The target is KRR-R motif-containing protein 1 from Lotharella, possibly a single domain of it.

Target sequence: MVCIYQNVFSILYPKYREIYLLKRWNNIQEIMKNYDLEIEIHKVSRIINVKNSMYIRNIYLLIKGRDFLRLIVRSVPLSIAKKIFDDNITYCILKINLFFKKKKRYDKRNIYKWKKEYLIIKVLEFISGCNIITRGNSICIIGGQESINILLNMINKSNKKLNYLKLLQLFIKINNNR

Starting binder sequence: DDDDDDLEDEIEDFLKKLLKGDDDSDDKDKEMKRMLKFIKKMAKKYGISYKTAAKFLFIILMKL

Co-folded model of the target and the binder:
Amino acid sequence: MVCIYQNVFSILYPKYREIYLLKRWNNIQEIMKNYDLEIEIHKVSRIINVKNSMYIRNIYLLIKGRDFLRLIVRSVPLSIAKKIFDDNITYCILKINLFFKKKKRYDKRNIYKWKKEYLIIKVLEFISGCNIITRGNSICIIGGQESINILLNMINKSNKKLNYLKLLQLFIKINNNR
Amino acid sequence: DDDDDDLEDEIEDFLKKLLKGDDDSDDKDKEMKRMLKFIKKMAKKYGISYKTAAKFLFIILMKL
């Protein structure tokens, strides 16, 4: 029985990542080769194609390779992105405005906002053990599915009323000390 | 009474530095060390785990 069919995934990349991808192309190829994957970049269409190496049929590794490329396109460092090839490691991509409300009115006086956002990310990494990468308007969370679920539950519950009245009152006192 | 006052002072000091955007505190490593120090102090004072203290800090930061 001859198999005449092979799966190929195509990943679209933005123009501003092209220079990075080309500079790191040999490193990316070397990582993918360890998992019997071949990649090809098409600059005109801005697509990366990934397929199993000739004579190899491993759809699981092909899917992992697709996910790896999706992370790299979204500016995840190679050392973190290659963790996706480990069993039990997955990822989640969310829009940043689901965690940090986009202001309806611009307030340029809020210069401490980056510290707040940085600390929130670091506290979540400390609690969960996941890697959390923010770039532009997206957040990539990389870790075990259970750890990602814990993170998502914590974020979702933080929008609901919790019994924290003493600390809220203390926060109000500090901000309204006039 | 005296233990509660010390922790409230630590929380107020941490929040003041965060909200005012202290110009000496734009070093990310310094901010992370202050966060860890706060987590350790909260855990020690209330007899709770570091993770529980971190969850508490997460709630405080999200409500600012």

All structures and binding outcomes here are computer predictions, not measurements.

## Mutant 1: L36M and K63Q

Claim: the L36M/K63Q mutant binds better than the starting design. Agree or disagree?

Prediction: Agree, it is expected to bind better. In the binder's second helix, M36 lies against target F126, as leucine did. In the third, Q63 gives up lysine's contact with target Y164 and only grazes S158 and K160. The binder repositions: its I59 leaves Y164, while its L7 and F56 reach target L168 and F171. These new hydrophobic contacts may explain the gain, though neither edit can be credited alone. This mutant becomes the parent.

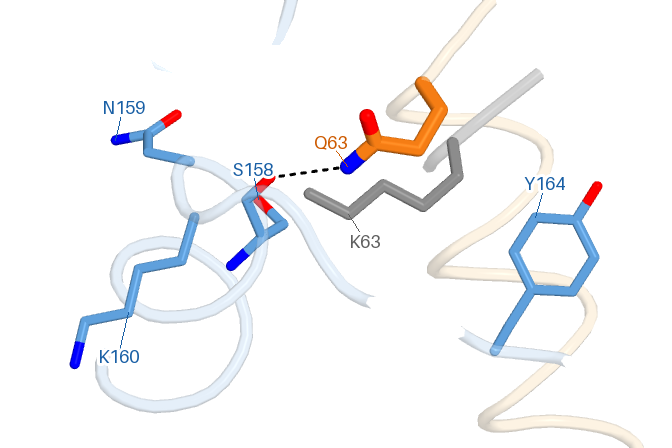
K63Q near target S158, N159, K160 and Y164, with the old side chain gray, the new one orange and target residues blue. Only one of the repeated predictions is pictured each time, with dashes for its possible hydrogen bonds; a bond that most other predictions lack is treated as absent in the text.

## Mutant 2: K51R and L61Y

What do K51R and L61Y do to the binder's affinity for the target?

Prediction: They lower the modelled affinity. Both sit in the third helix. K51 brushes target F126 and I127, and L61 rests against target L119 and I120, but neither replacement holds a lasting contact. The binder moves, losing the L7 contact with target L168 and the E31 salt bridge to target K115. Tyrosine may be too bulky and polar for leucine's hydrophobic site. The parent stays.

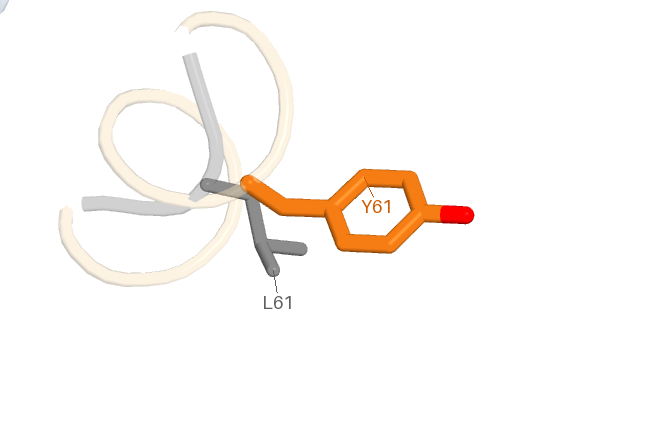
L61Y, with the old binder overlaid on the new pose and no target residue near enough to draw.

## Mutant 3: K28L and M32I

Do K28L and M32I compromise binding relative to the parent?

Prediction: Yes, computed binding is compromised. In the second helix, L28 keeps lysine's contact with target Y118 and adds W114, but the backbone hydrogen bond to Y118 disappears. I32 adds Y118 to methionine's contact with target K122. Binder E31 also loses its salt bridge to target K115, so the extra hydrophobic contact may not repay the lost polar bonds. Both edits are dropped.

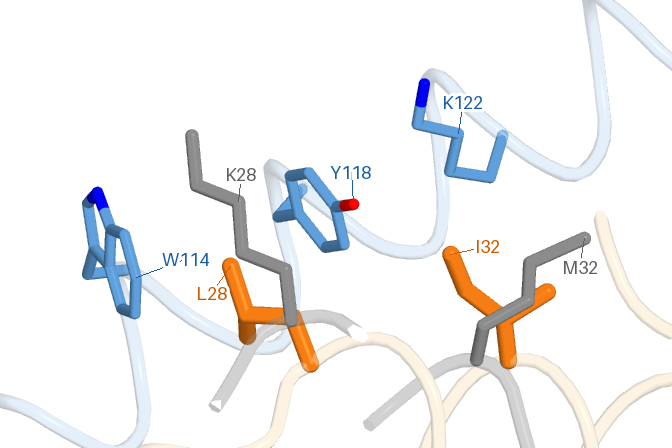
M32I and K28L beside target W114, Y118 and K122.

## Mutant 4: R34T and Y46I

Is binding lost with R34T and Y46I?

Prediction: Yes, binding is expected to decline. Both are second-helix edits. T34 removes a positive charge near target K115, which should relieve repulsion, but makes no stable contact itself. I46 meets target L168 and I172, as tyrosine did, and binder L64 leaves target K116. Isoleucine may cover that patch less fully, but the contacts offer no clear explanation. The parent is unchanged.

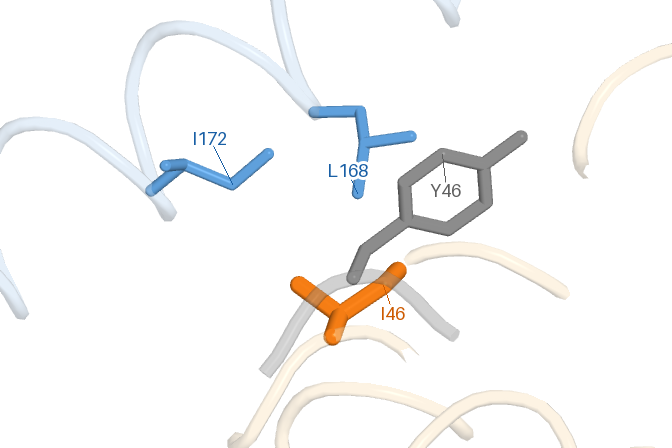
Y46I with target L168 and I172.

## Mutant 5: K55N and M62L

Can you tell whether K55N and M62L damage the interface?

Prediction: Yes, binding likely suffers in the model. In the third helix, K55 leans on target I127, and M62 on target I120 and S158. Their replacements only skim these and nearby residues. Binder I60 and Q63 gain target Y164, but the long, flexible originals probably reach this largely hydrophobic surface better than shorter side chains do. Neither edit is kept.

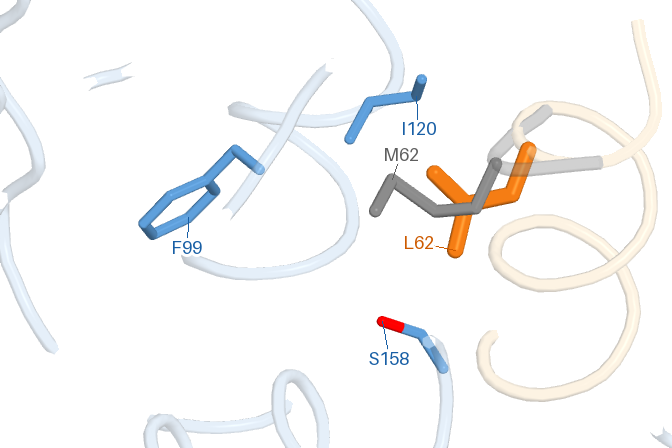
M62L near target F99, I120 and S158.

## Mutant 6: D4E and K28I

Claim: the D4E/K28I mutant is a better binder than the parent. Agree or disagree?

Prediction: Disagree; it is expected to bind worse. In the first helix, E4 turns aspartate's faint contact with target Q169 into a closer one with a backbone hydrogen bond. I28, like leucine earlier, meets target W114 and Y118 but lacks the backbone hydrogen bond to Y118. Binder L64 leaves target K116, while new contacts form with target Y164 and L165. This mixed picture does not pinpoint a cause. The parent remains.

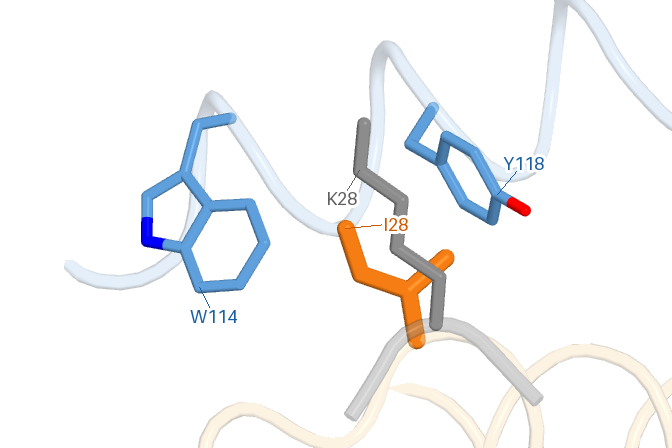
K28I beside target W114 and Y118.

## Mutant 7: D4Q and D24W

How do D4Q and D24W affect affinity?

Prediction: They raise the computed affinity. Uncharged Q4 settles against target Q169. In the loop between the first two helices, D24 has no lasting partner, whereas W24 lies against target W114, K115 and Y118. A broad indole ring suits aromatic neighbours and a lysine's hydrocarbon stem, making it a plausible, though unisolated, source of the gain. Binder F58 and L61 also pick up target V123 and K116, while binder L7 loses target L168. Both edits enter the parent.

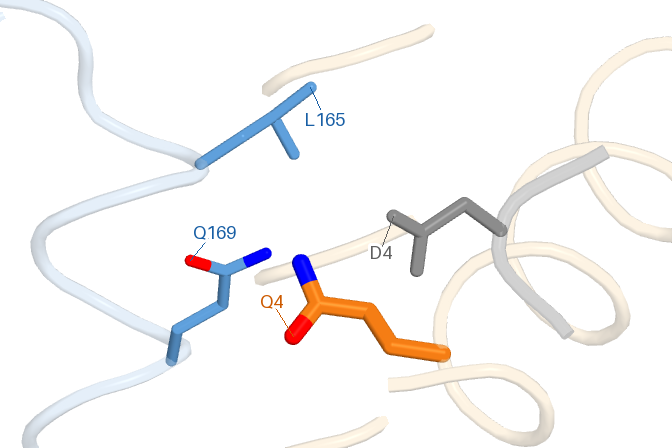
D4Q near target L165 and Q169, with the old binder overlaid on the new pose.

## Mutant 8: K28V and I59W

Do K28V and I59W compromise binding?

Prediction: No, modelled binding roughly matches the parent's. V28 keeps the contact with target Y118 and makes a backbone hydrogen bond to it, which K28 lacks in this parent. In the third helix, W59 trades isoleucine's contacts with target Y164 and L165 for K157 and S158. Backbone hydrogen bonds also appear with target K115 and K116, so gains may offset the lost hydrophobic contacts. The edits are not carried forward.

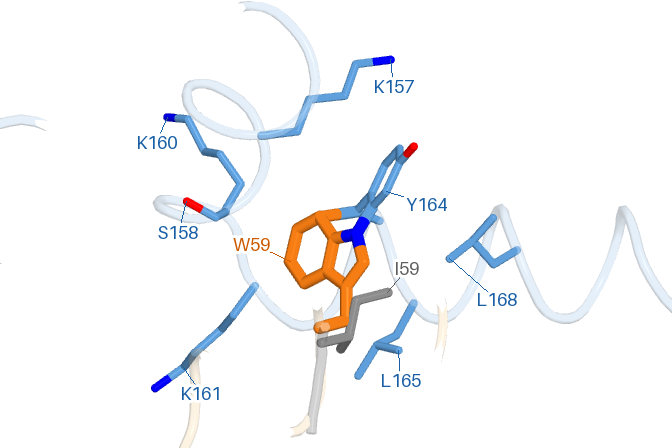
I59W among target residues including K157, S158, Y164 and L165.

## Mutant 9: E8L and K55I

Is binding lost with E8L and K55I?

Prediction: No, the model shows a gain. In the first helix, position 8 stays peripheral, swapping a slight touch on target L165 for one on Y164. I55 keeps lysine's contact with target I127 and exchanges L168 for F171, I172 and N175. An uncharged, hydrophobic side chain plausibly suits this greasy patch better than lysine or the asparagine tried earlier, though E8L may contribute. Binder L19 also gains a backbone hydrogen bond to target K115, and binder W24 reaches target L119. This is the new parent.

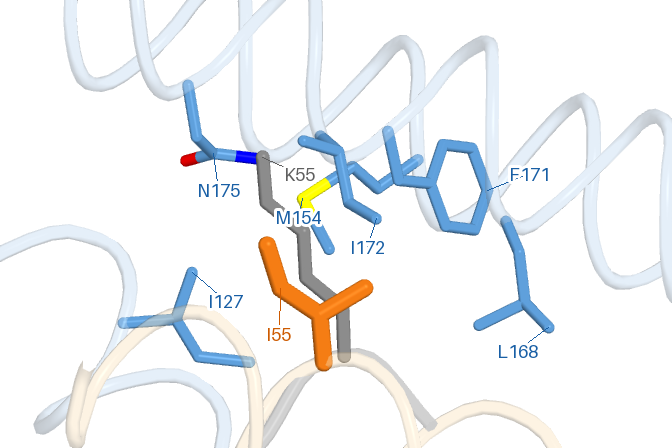
K55I among target I127, M154, L168, F171, I172 and N175.

## Mutant 10: D29K and K33D

Would D29K and K33D damage the interface?

Prediction: No, binding likely holds in the model. In the second helix, D29 hydrogen-bonds to target Y118, which K29 only brushes. Position 33 has no regular target partner with either charge. That hydrogen bond therefore seems dispensable here. The parent stays.

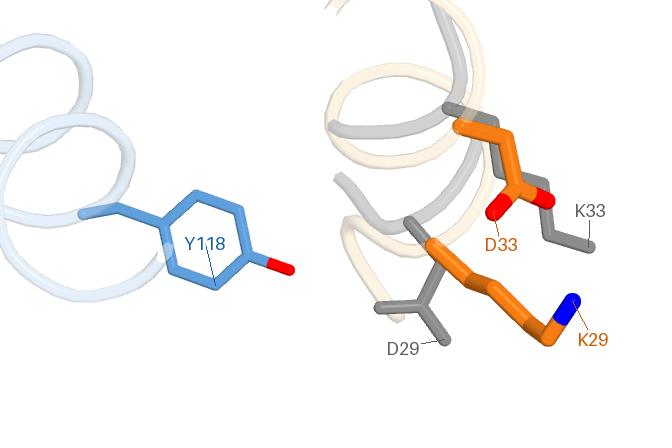
D29K and K33D, shown with target Y118.

## Mutant 11: L18V and D29K

Claim: the L18V/D29K mutant outperforms the parent. Agree or disagree?

Prediction: Disagree; it is expected to bind far worse. In the parent, first-helix L18 rests on target L119 and D29 bonds to target Y118. The mutant cannot be placed reliably on the target, so its contacts are unknown. Because D29K was tolerated alongside K33D, suspicion falls on L18V, whose shorter side chain may not reach L119, although it is never tested alone. Both edits are discarded.

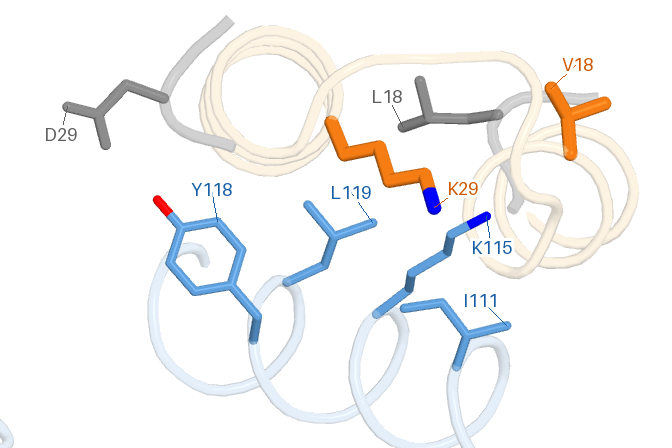
L18V and D29K near target I111, K115, Y118 and L119, with the mutant overlaid on the parent's pose.

## Mutant 12: M35F and F58N

What do M35F and F58N do to affinity?

Prediction: They sharply lower the computed affinity. In the second helix, F35 retains methionine's contacts with target L119 and V123 but loses K122. In the third, F58 nestles among target I120, V123, L124, M154, S158 and F171, of which N58 keeps only V123. Binder T52 and I55 also lose target I172. Small, polar asparagine probably leaves a hydrophobic pocket unfilled, though M35F may share the blame. The parent is retained.

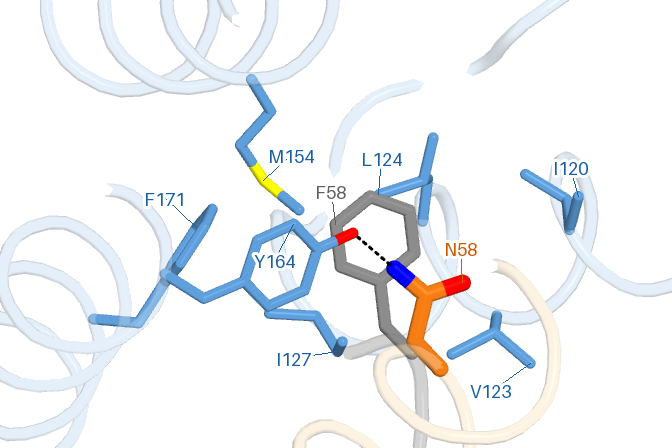
F58N among target residues including I120, V123, L124, M154 and F171.

## Mutant 13: K28E and Y50R

Do K28E and Y50R compromise binding relative to the parent?

Prediction: No, expected binding is about equal. E28 loses lysine's contact with target W114 but stays against Y118 and makes a backbone hydrogen bond to it. In the third helix, R50 lies on target F126 as tyrosine did, perhaps because arginine's flat end also suits an aromatic ring. Binder W24 loses target W114, and binder Q63 its hydrogen bond to target Y164, at little apparent net cost. Neither edit is adopted.

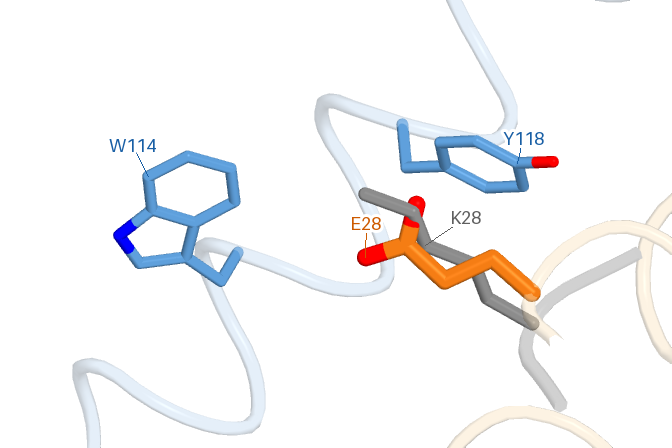
K28E beside target W114 and Y118.

## Mutant 14: Q4M and E31L

Is binding lost with Q4M and E31L?

Prediction: No, it is preserved in the model. M4 rests on target L165, which glutamine only grazes in this parent. Second-helix E31 by now just skims target L119, whereas L31 meets W114, K115, Y118 and L119. However, binder W24 loses target W114 and K115, suggesting that leucine and tryptophan compete for the same surface. The parent stays.

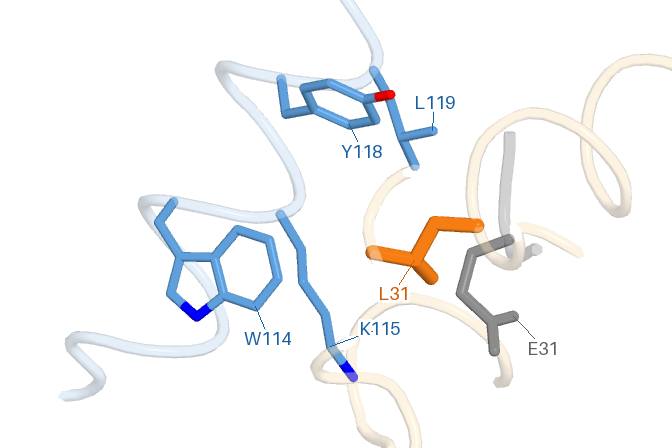
E31L with target W114, K115, Y118 and L119.

## Mutant 15: F58Y and L61Y

Can you tell whether F58Y and L61Y damage the interface?

Prediction: Yes, modelled binding suffers badly. Y58 keeps most of phenylalanine's pocket and hydrogen-bonds to target S158, but loses V123. Y61 holds target I120 while losing K116 and L119, and binder L19 comes away from target Y112 and K115. As in mutant 2, tyrosine at 61 may crowd the interface; burying a hydroxyl at 58 could add to the cost. Both edits are dropped.

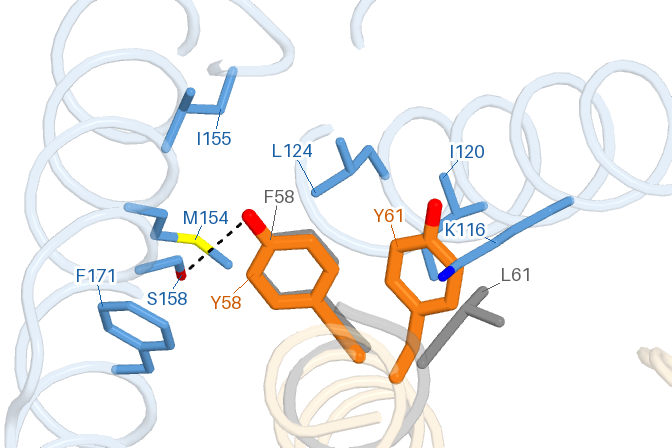
F58Y and L61Y among target residues including K116, I120, L124, M154, S158 and F171.

## What this target wants

The best design is mutant 9, which carries D4Q, E8L, D24W, L36M, K55I and K63Q and is predicted to bind far better than the start, with a confidently modelled interface.

Final binder sequence: DDDQDDLLDEIEDFLKKLLKGDDWSDDKDKEMKRMMKFIKKMAKKYGISYKTAAIFLFIILMQL

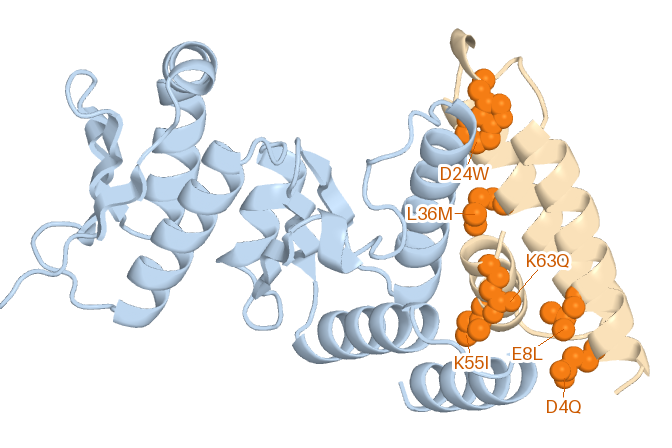
The whole final complex, with the target pale blue, the binder pale orange and side chains that differ from the start as orange spheres.

The predictions favor a hydrophobic face on the binder's third helix. F58 fills the pocket around target I120, L124, M154 and F171, with L61 and the flexible M62 beside it at I120. Binder I55 covers target I127, F171 and I172, and binder I59 reaches target Y164, L167 and L168.

Elsewhere, they favor binder leucines at 18 and 19 against target L119 and Y112, a broad aromatic at binder 24 against target W114, K115 and Y118, and methionines at binder 32, 35 and 36 along target K122, V123 and F126. Binder positions 29, 33 and 50 appear to tolerate changes of charge.

Since every edit is tested in a pair, the cautions are inferences. The predictions argue against shortening binder L18 or M62, placing polar side chains at 55 or 58, and enlarging L61 to tyrosine. Extra hydrophobic side chains at 28 or 31 bring no predicted gain in the pairings tried.